Nanobody variants against an anti-sigma factor antagonist: a worked series

The target is an anti-sigma factor antagonist from Pseudomonadota; the sequence shown may be only one domain of it.
Target sequence: MSVSIHTQTQGQIAKIKLKGRFNFSAHREFRDAYTSALTDAQVKSFEIDMQDVDYIDSSALGMLLLLKERADAERKEIQIVRCSPVVLDVFKVANFKNLFKIS
Starting nanobody, the first parent: QVQLQESGGGLVQAGGSLRLSCAASGSISSAIWTGWYRQAPGKLRELVAAIDIGGTPFYADSVKGRFTISRDNAKNTVYLQMNSLKAEDTAVYYCNAFYNYSGRVRGYWGQGTQVTVSS

The two are predicted to dock like this:
Amino acid sequence: MSVSIHTQTQGQIAKIKLKGRFNFSAHREFRDAYTSALTDAQVKSFEIDMQDVDYIDSSALGMLLLLKERADAERKEIQIVRCSPVVLDVFKVANFKNLFKIS
Amino acid sequence: QVQLQESGGGLVQAGGSLRLSCAASGSISSAIWTGWYRQAPGKLRELVAAIDIGGTPFYADSVKGRFTISRDNAKNTVYLQMNSLKAEDTAVYYCNAFYNYSGRVRGYWGQGTQVTVSS
Repeated sequence: MSVSIHTQTQGQIAKIKLKGRFNFSAHREFRDAYTSALTDAQVKSFEIDMQDVDYIDSSALGMLLLLKERADAERKEIQIVRCSPVVLDVFKVANFKNLFKIS
Repeated sequence: QVQLQESGGGLVQAGGSLRLSCAASGSISSAIWTGWYRQAPGKLRELVAAIDIGGTPFYADSVKGRFTISRDNAKNTVYLQMNSLKAEDTAVYYCNAFYNYSGRVRGYWGQGTQVTVSS
């Protein structure tokens, strides 16, 4: 069971909604979802919606770090929203709250 | 700049063990993430194991129970102990580390070391 990814740009925000299991099998799809927005001058930030993510592992954490590095190089902010308590606990253990705006 | 150098790869029989090392030119204890990735011919590079700044390890499902990541801060080195090796573990293994510089993340990669598991 893989993740499904829906993208939409709304104003200056690239919105990426993830559903299902966010693990390494999603690597290509996640990269493809954000790549054009990284270089789009109208896009100033990313919003990653995790409301429907029911599984996240270490490979997903690595994928988020890669996005953070690339977004920083393009001076774009990242916000992660609507995380379940389980996902929030993973982010807390990994010390990711200082890297991403999480709400 | 941080430079990462992998070592410890080689040829090993199935069921055998290898220990990979990744020596960093900078402080590994301040890395927010240090990981081992692998890439087999014709496949995408995949995460194998990682250790965060607090020392918490994470593993891909395919290696859980067989591989152990560890860190020696005094030697600025991260290790991957690989036990019960299988043919499907054959790949180039890369070390990677991410650092946080005042909210900006920067990643570094080593050049890779070959692991070949024979039957």
Every structure here is a computed model, and whether a swap raises, lowers or preserves binding is likewise a computed judgement, not a measurement. Residues are numbered sequentially along each chain.

Q: Two swaps go into the parent together: Asp52Gln/Arg104Pro, the first in CDR2 and the second in CDR3. What becomes of the binding?

A: Predicted affinity decreases, so the parent stays. In the parent, Asp52 has no steady contact with the target and Arg104 only grazes the target's Asp72. With both swaps in place, the model finds no reliable placement for the nanobody. Proline removes a positive charge that sits near a negative one, which may contribute, but the two swaps cannot be separated here.

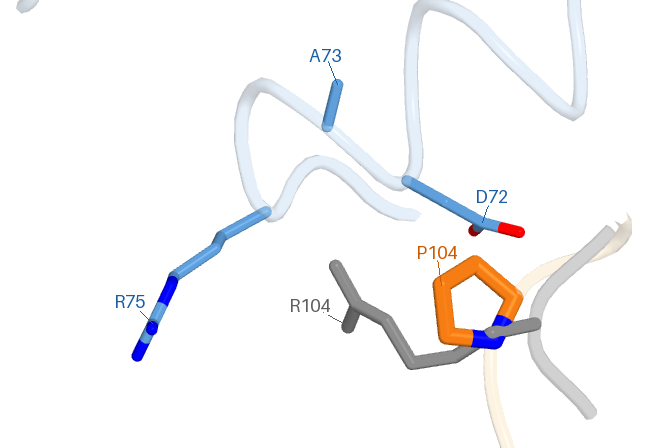
Close-up of Arg104Pro laid onto the earlier design's pose, with the old side chain in gray, the new one in orange and target residues Asp72, Ala73 and Arg75 in blue. Dashes in these pictures mark polar contacts in a single prediction; the text follows the consensus of the predictions, so the two can differ.

Q: Phe58Tyr adds a single hydroxyl to an aromatic ring in CDR2. Does it matter?

A: It does: predicted affinity increases, and the variant becomes the new parent. Phe58 packs against the target's Ser58, and Tyr58 does the same, so the listed contacts do not explain the gain. A plausible reason is that tyrosine keeps the ring while offering a polar group to a polar neighbor.

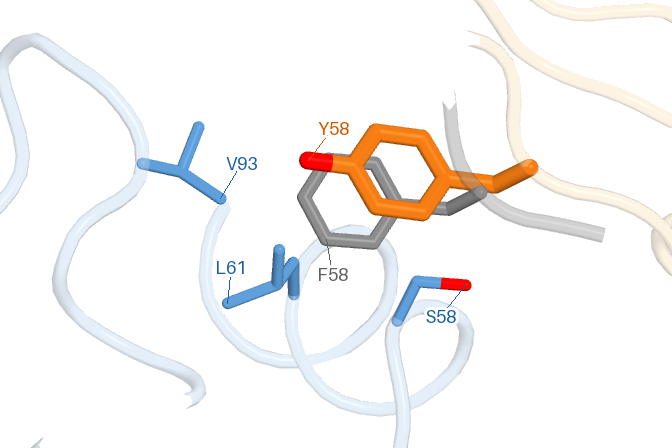
Close-up of Phe58Tyr with target residues Ser58, Leu61 and Val93.

Q: In CDR3, Phe98Trp/Gly103Ile enlarges two side chains at once. How does the variant compare with the parent?

A: Predicted affinity decreases sharply, and the parent is kept. Phe98 packs on the target's Leu65, Leu66 and Glu69, while the backbone of Gly103 hydrogen-bonds to Lys68. The variant gives no dependable pose in which to look for either contact. Added bulk at one or both positions may be hard to fit, though the pair does not show which one matters.

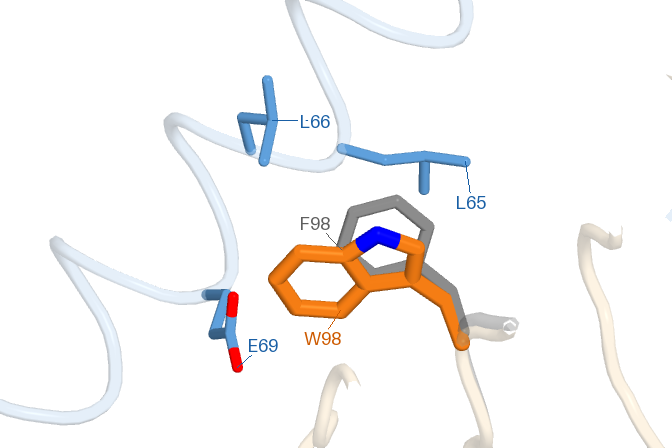
Close-up of Phe98Trp laid onto the earlier design's pose, with target residues Leu65, Leu66 and Glu69.

Q: Gly107Ser, late in CDR3, gives a bare position a small polar side chain. What follows?

A: Predicted affinity decreases, and the parent stands. Gly107 makes a backbone hydrogen bond to the target's Glu69; Ser107 merely brushes that residue. The whole pose shifts as well. Ile32 now packs on Leu65, Trp33 on Ser59, and Asp52 hydrogen-bonds to Ser58, but the framework loses Leu44 on Arg28, Glu46 on Phe24 and Leu47 on Ser59. The new contacts probably do not make up for those lost.

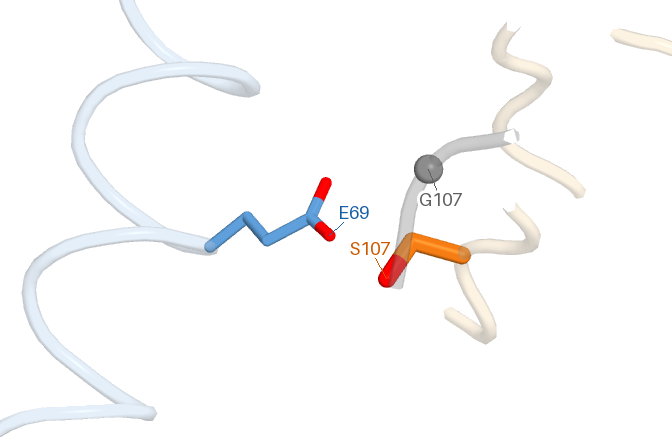
Close-up of Gly107Ser with target residue Glu69.

Q: Tyr58Lys/Asn100Ser changes the CDR2 tyrosine and a CDR3 asparagine. Where does this leave the binder?

A: Much weaker, by prediction: affinity decreases sharply, and the parent is unchanged. Tyr58 packs on the target's Ser58 and Asn100 on its Leu99, and neither contact can be traced in the variant because its pose is unresolved. Lysine trades an aromatic ring for a flexible charged chain and serine is smaller than asparagine, so lost packing is a likely factor, with the shares unknown.

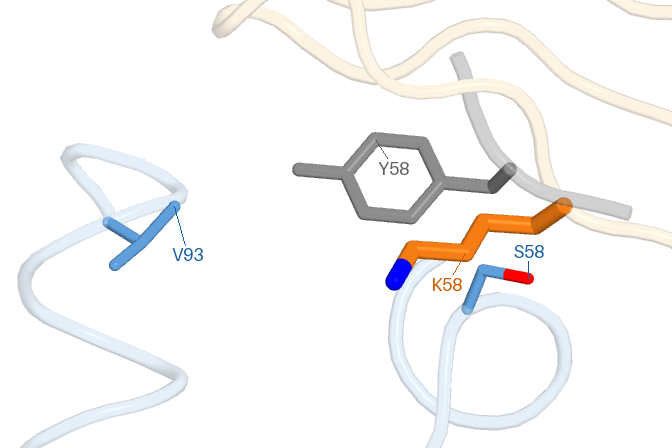
Close-up of Tyr58Lys with target residues Ser58 and Val93.

Q: Three swaps arrive together in Trp33His/Ile53Thr/Asn100Tyr, covering CDR1, CDR2 and CDR3. What does the prediction say?

A: Predicted affinity decreases sharply; the parent carries on. Trp33 packs on Ser58, Leu61, Gly62 and Leu65 of the target, Ile53 lightly touches Asn95, and Asn100 packs on Leu99. The model cannot place the variant with confidence. Histidine and threonine both give up greasy surface, which may hurt beside the target's leucines, but no single swap can be blamed.

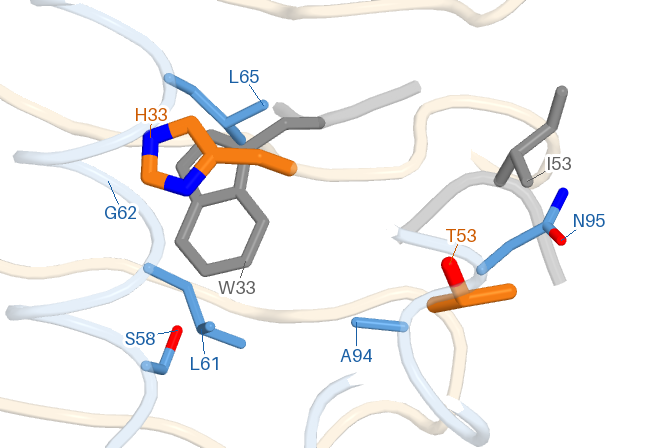
Close-up of Trp33His and Ile53Thr with target residues Ser58, Leu61, Gly62, Leu65, Ala94 and Asn95.

Q: Thr56Glu puts a negative charge in CDR2. Does the position tolerate it?

A: Not in this parent, which is retained: predicted affinity decreases sharply. Thr56 has no steady contact with the target, and the variant yields no trustworthy pose, so the contacts offer no explanation. The added charge is the obvious chemical difference, but how it acts remains open.

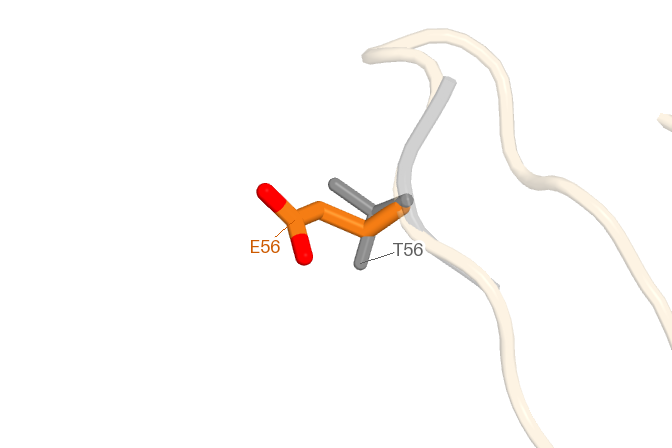
Close-up of Thr56Glu laid onto the earlier design's pose, with no target residue near enough to be drawn.

Q: Asp52Glu keeps the negative charge in CDR2 and lengthens the side chain. Is that a neutral exchange?

A: No, predicted affinity decreases sharply and the parent remains. Asp52 makes only slight contact with the target's Val93, and the variant's binding mode is unclear. Since the charge is the same, the extra length may be the problem, although so light a contact hardly accounts for so large a drop.

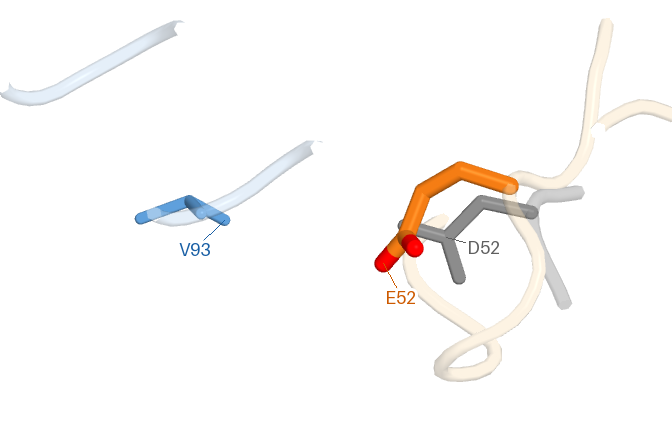
Close-up of Asp52Glu with target residue Val93.

Q: Asp52Ile/Val105Lys replaces a charged residue with a greasy one in CDR2 and does the reverse in CDR3. What is the result?

A: Predicted affinity decreases sharply, leaving the parent in place. Val105 is well embedded: it packs on the target's Lys68, Glu69 and Leu99, and its backbone hydrogen-bonds to Asp72. Asp52 only skims Val93. No convincing pose emerges for the variant. Lysine would bring a charge to a spot where a greasy side chain meets Leu99, a possible cause, but Asp52Ile may share in the loss.

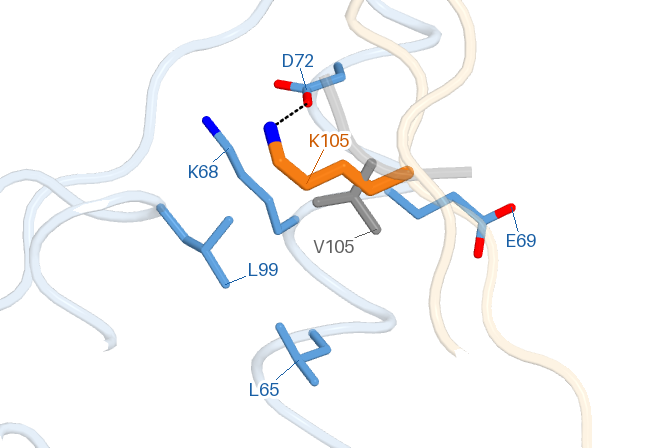
Close-up of Val105Lys with target residues Leu65, Lys68, Glu69, Asp72 and Leu99.

Q: Trp33Gln/Gly107Ser pairs a large change in CDR1 with the serine already seen alone in CDR3. How does the pair fare?

A: Predicted affinity increases, and the pair enters the new parent. Trp33 gives up its packing on Ser58, Leu61, Gly62 and Leu65, while the side chain of Gln33 hydrogen-bonds to the backbone of the target's Ser58. Ser107 keeps the backbone hydrogen bond to Glu69 and adds one from its side chain. Elsewhere, Ile32 packs on Leu65, Asp52 hydrogen-bonds to Ser58, and Tyr58 moves from Ser58 to Asp57; Glu46 loses Phe24 and Phe98 loses Glu69. The new polar contacts may outweigh the lost packing. Serine alone did not help beside Trp33, so its value seems to depend on context, but Trp33Gln is not tested by itself.

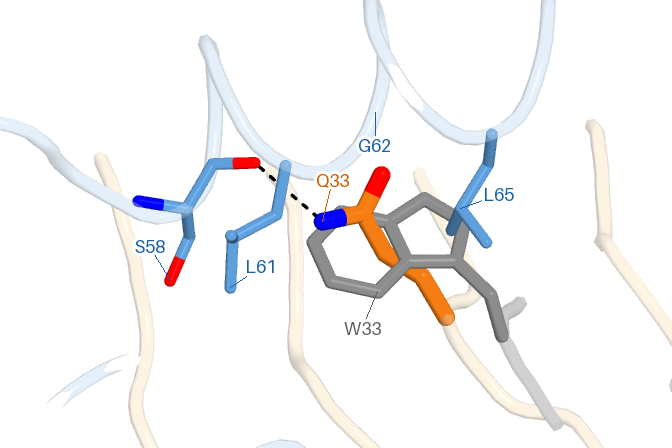
Close-up of Trp33Gln with target residues Ser58, Leu61, Gly62 and Leu65.

Q: Pro57Thr exchanges a rigid CDR2 residue for a more flexible, polar one. Any effect?

A: Predicted affinity decreases, and the parent holds its place. Neither Pro57 nor Thr57 has a steady contact with the target, so the contacts do not explain the loss.

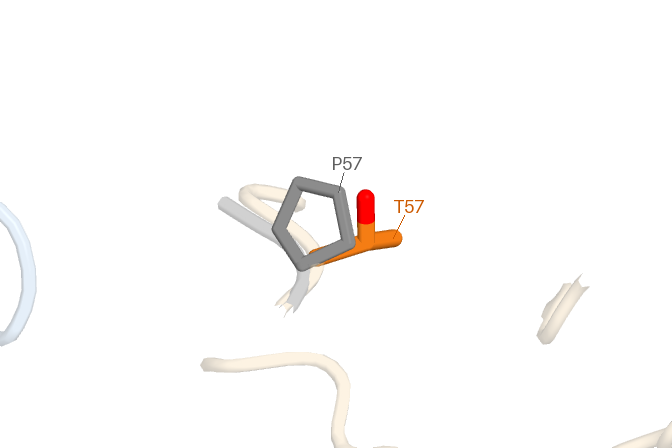
Close-up of Pro57Thr, the old binder laid onto the new pose, with no target residue near enough to be drawn.

Q: Ile32Leu, in CDR1, only rearranges the branches of a greasy side chain. Can so small a swap register?

A: It can: predicted affinity increases, and Leu32 joins the parent. Ile32 packs on the target's Leu65; Leu32 packs on both Leu65 and Leu99. The likely reason is the wider greasy contact, gained without any change in polarity.

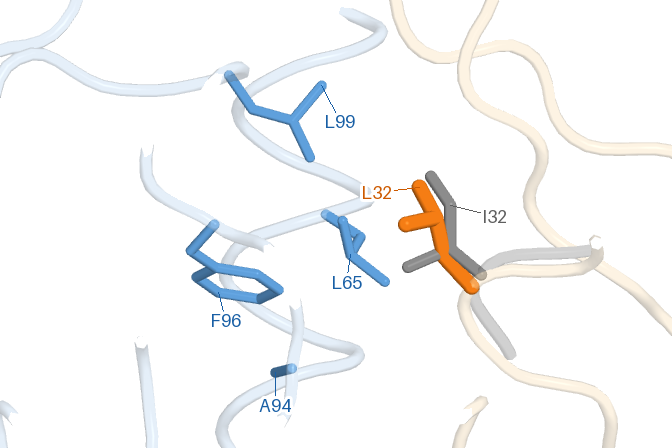
Close-up of Ile32Leu with target residues Leu65, Ala94, Phe96 and Leu99.

Q: Arg104Tyr/Ser107Leu alters two polar CDR3 residues. What happens to the binding?

A: Predicted affinity decreases sharply, so the parent goes forward as it was. Arg104 packs on the target's Asp72, and Ser107 hydrogen-bonds to Glu69 through both backbone and side chain. The variant has no well-defined pose. Leucine cannot form the side-chain hydrogen bond and tyrosine lacks arginine's charge; either loss could matter, and the pair does not tell them apart.

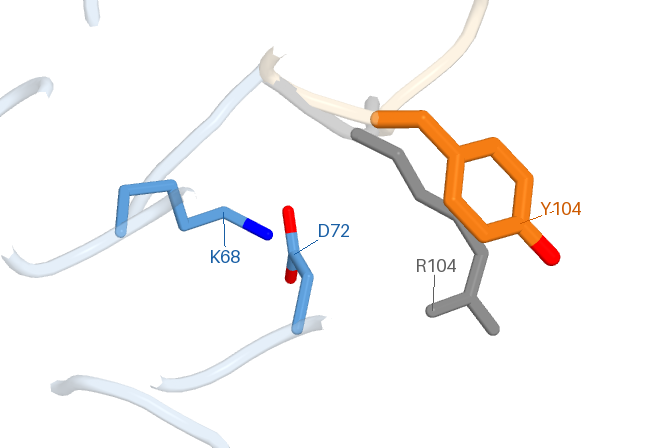
Close-up of Arg104Tyr laid onto the earlier design's pose, with target residues Lys68 and Asp72.

Q: Thr56Glu/Pro57Thr/Ser102Asn brings back two CDR2 swaps already seen singly and adds one in CDR3. Do they behave differently together?

A: They do: predicted affinity increases, and all three swaps pass into the parent. The contacts barely change. Glu56 touches the target's Ser58 as lightly as Thr56 did, Thr57 gains a faint touch on the same serine, and residue 102 has no steady contact before or after. That is too little to explain the gain, and the credit belongs to the set. Thr56Glu was also tried alone in an earlier parent, so the background may matter as much as the company.

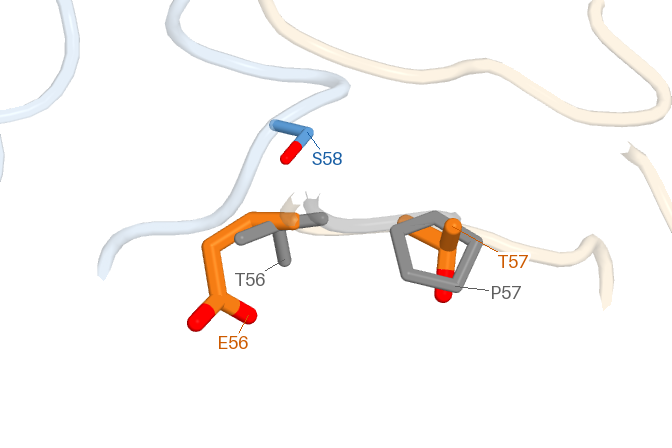
Close-up of Thr56Glu and Pro57Thr with target residue Ser58.

Q: Asp52Gln returns, this time alone. What does removing the charge do?

A: Predicted affinity decreases, and the parent keeps Asp52. That aspartate now both hydrogen-bonds to and packs on the target's Ser58. Gln52 packs on Ser58 and Leu61 but has no hydrogen bond. Losing that polar contact is the likeliest reason, and the extra packing does not appear to compensate.

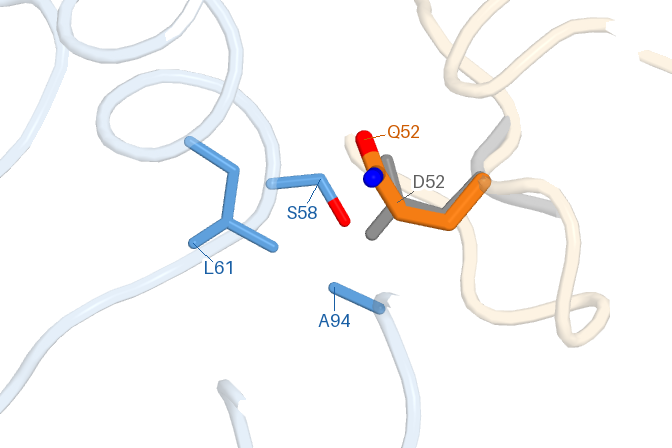
Close-up of Asp52Gln with target residues Ser58, Leu61 and Ala94.

Q: Leu32Ile/Phe98Trp/Ser107Gly undoes two swaps the parent has taken up and enlarges the CDR3 aromatic. How does the variant compare?

A: Predicted affinity decreases sharply, and the parent stays. Ile32 keeps Leu65 but loses Leu99, and Gly107 keeps its backbone hydrogen bond to Glu69 but not the side-chain one. Trp98 holds Leu65 and Leu66 and even adds Glu69. The two lost contacts may contribute, yet they look modest beside so large a drop, and the effect of tryptophan is not isolated.

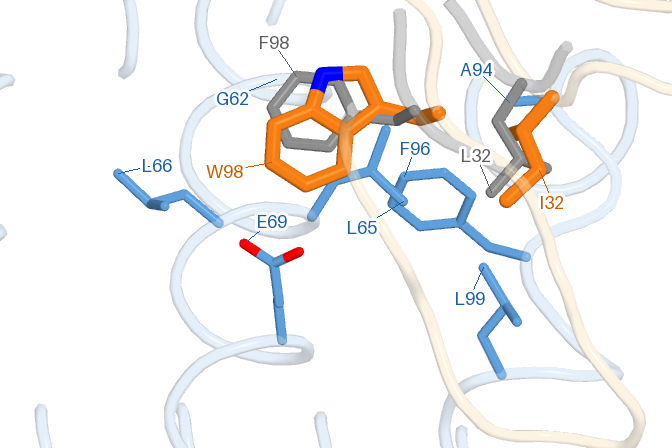
Close-up of Phe98Trp and Leu32Ile with target residues Gly62, Leu65, Leu66, Glu69, Ala94, Phe96 and Leu99.

Q: Gly103Ser adds a small hydroxyl-bearing side chain in CDR3. Does it change the picture?

A: Hardly: predicted affinity stays about the same, and the parent is not replaced. The backbone hydrogen bond to the target's Lys68 survives, and the serine side chain adds one to the backbone of Asn98. The extra bond brings no visible benefit, perhaps because it replaces contacts with water.

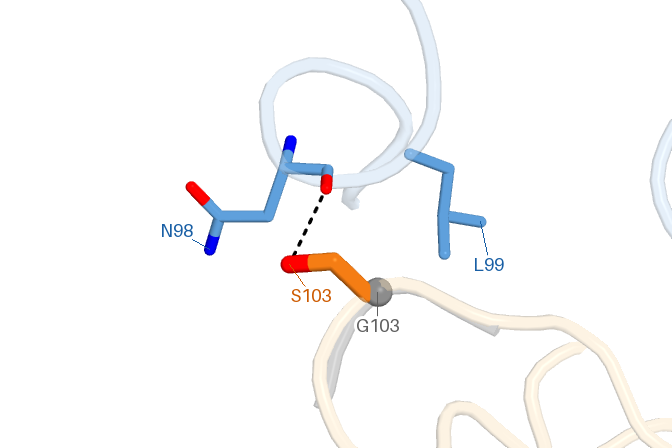
Close-up of Gly103Ser with target residues Asn98 and Leu99.

The best design overall is therefore the last parent, with Ile32Leu, Trp33Gln, Thr56Glu, Pro57Thr, Phe58Tyr, Ser102Asn and Gly107Ser relative to the start. Its predicted affinity is far higher than the starting nanobody's, and its modelled interface is confident.
Final design: QVQLQESGGGLVQAGGSLRLSCAASGSISSALQTGWYRQAPGKLRELVAAIDIGGETYYADSVKGRFTISRDNAKNTVYLQMNSLKAEDTAVYYCNAFYNYNGRVRSYWGQGTQVTVSS

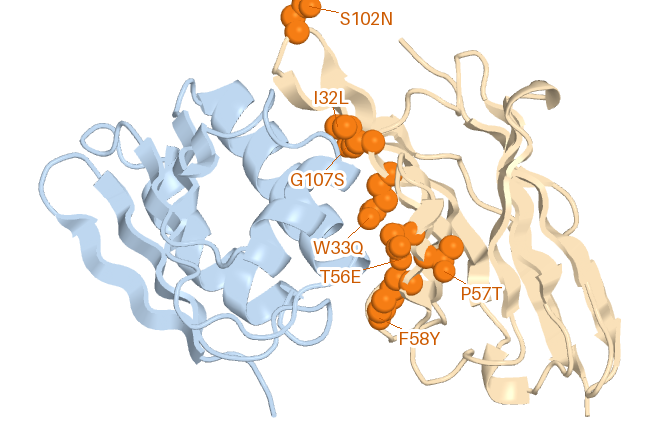
The whole final complex, with the target in pale blue, the binder in pale orange and the side chains that differ from the start as orange spheres.

What does this target want from a binder? The predictions favor greasy side chains over its leucines: Leu32 on Leu65 and Leu99, Phe98 on Leu65 and Leu66, and Val105 reaching Leu65 and Leu99. Tryptophan at 98 and lysine at 105 appear only in losing combinations, so caution there is reasonable but not proven. Around the target's Ser58, polar groups do well. Asp52 is the clearest case, since glutamine and glutamate each lose when tried alone; Gln33 does well, though only ever tested with Ser107. At 58 an aromatic ring with a hydroxyl is favored, and lysine fares badly in company. Along the CDR3 edge, Ser107 suits Glu69 in the Gln33 background but not beside Trp33, and Arg104 suits Asp72, with its replacements tested only in pairs. Position 103 should keep its backbone bond to Lys68; glycine and serine serve about equally, while isoleucine is seen only in a losing pair. Asn100, on Leu99, is also best left alone, on similarly shared evidence. Finally, Glu56 and Thr57 are favored as a set with Asn102, not as swaps to make singly: a change that fails in one parent may deserve another look in the next.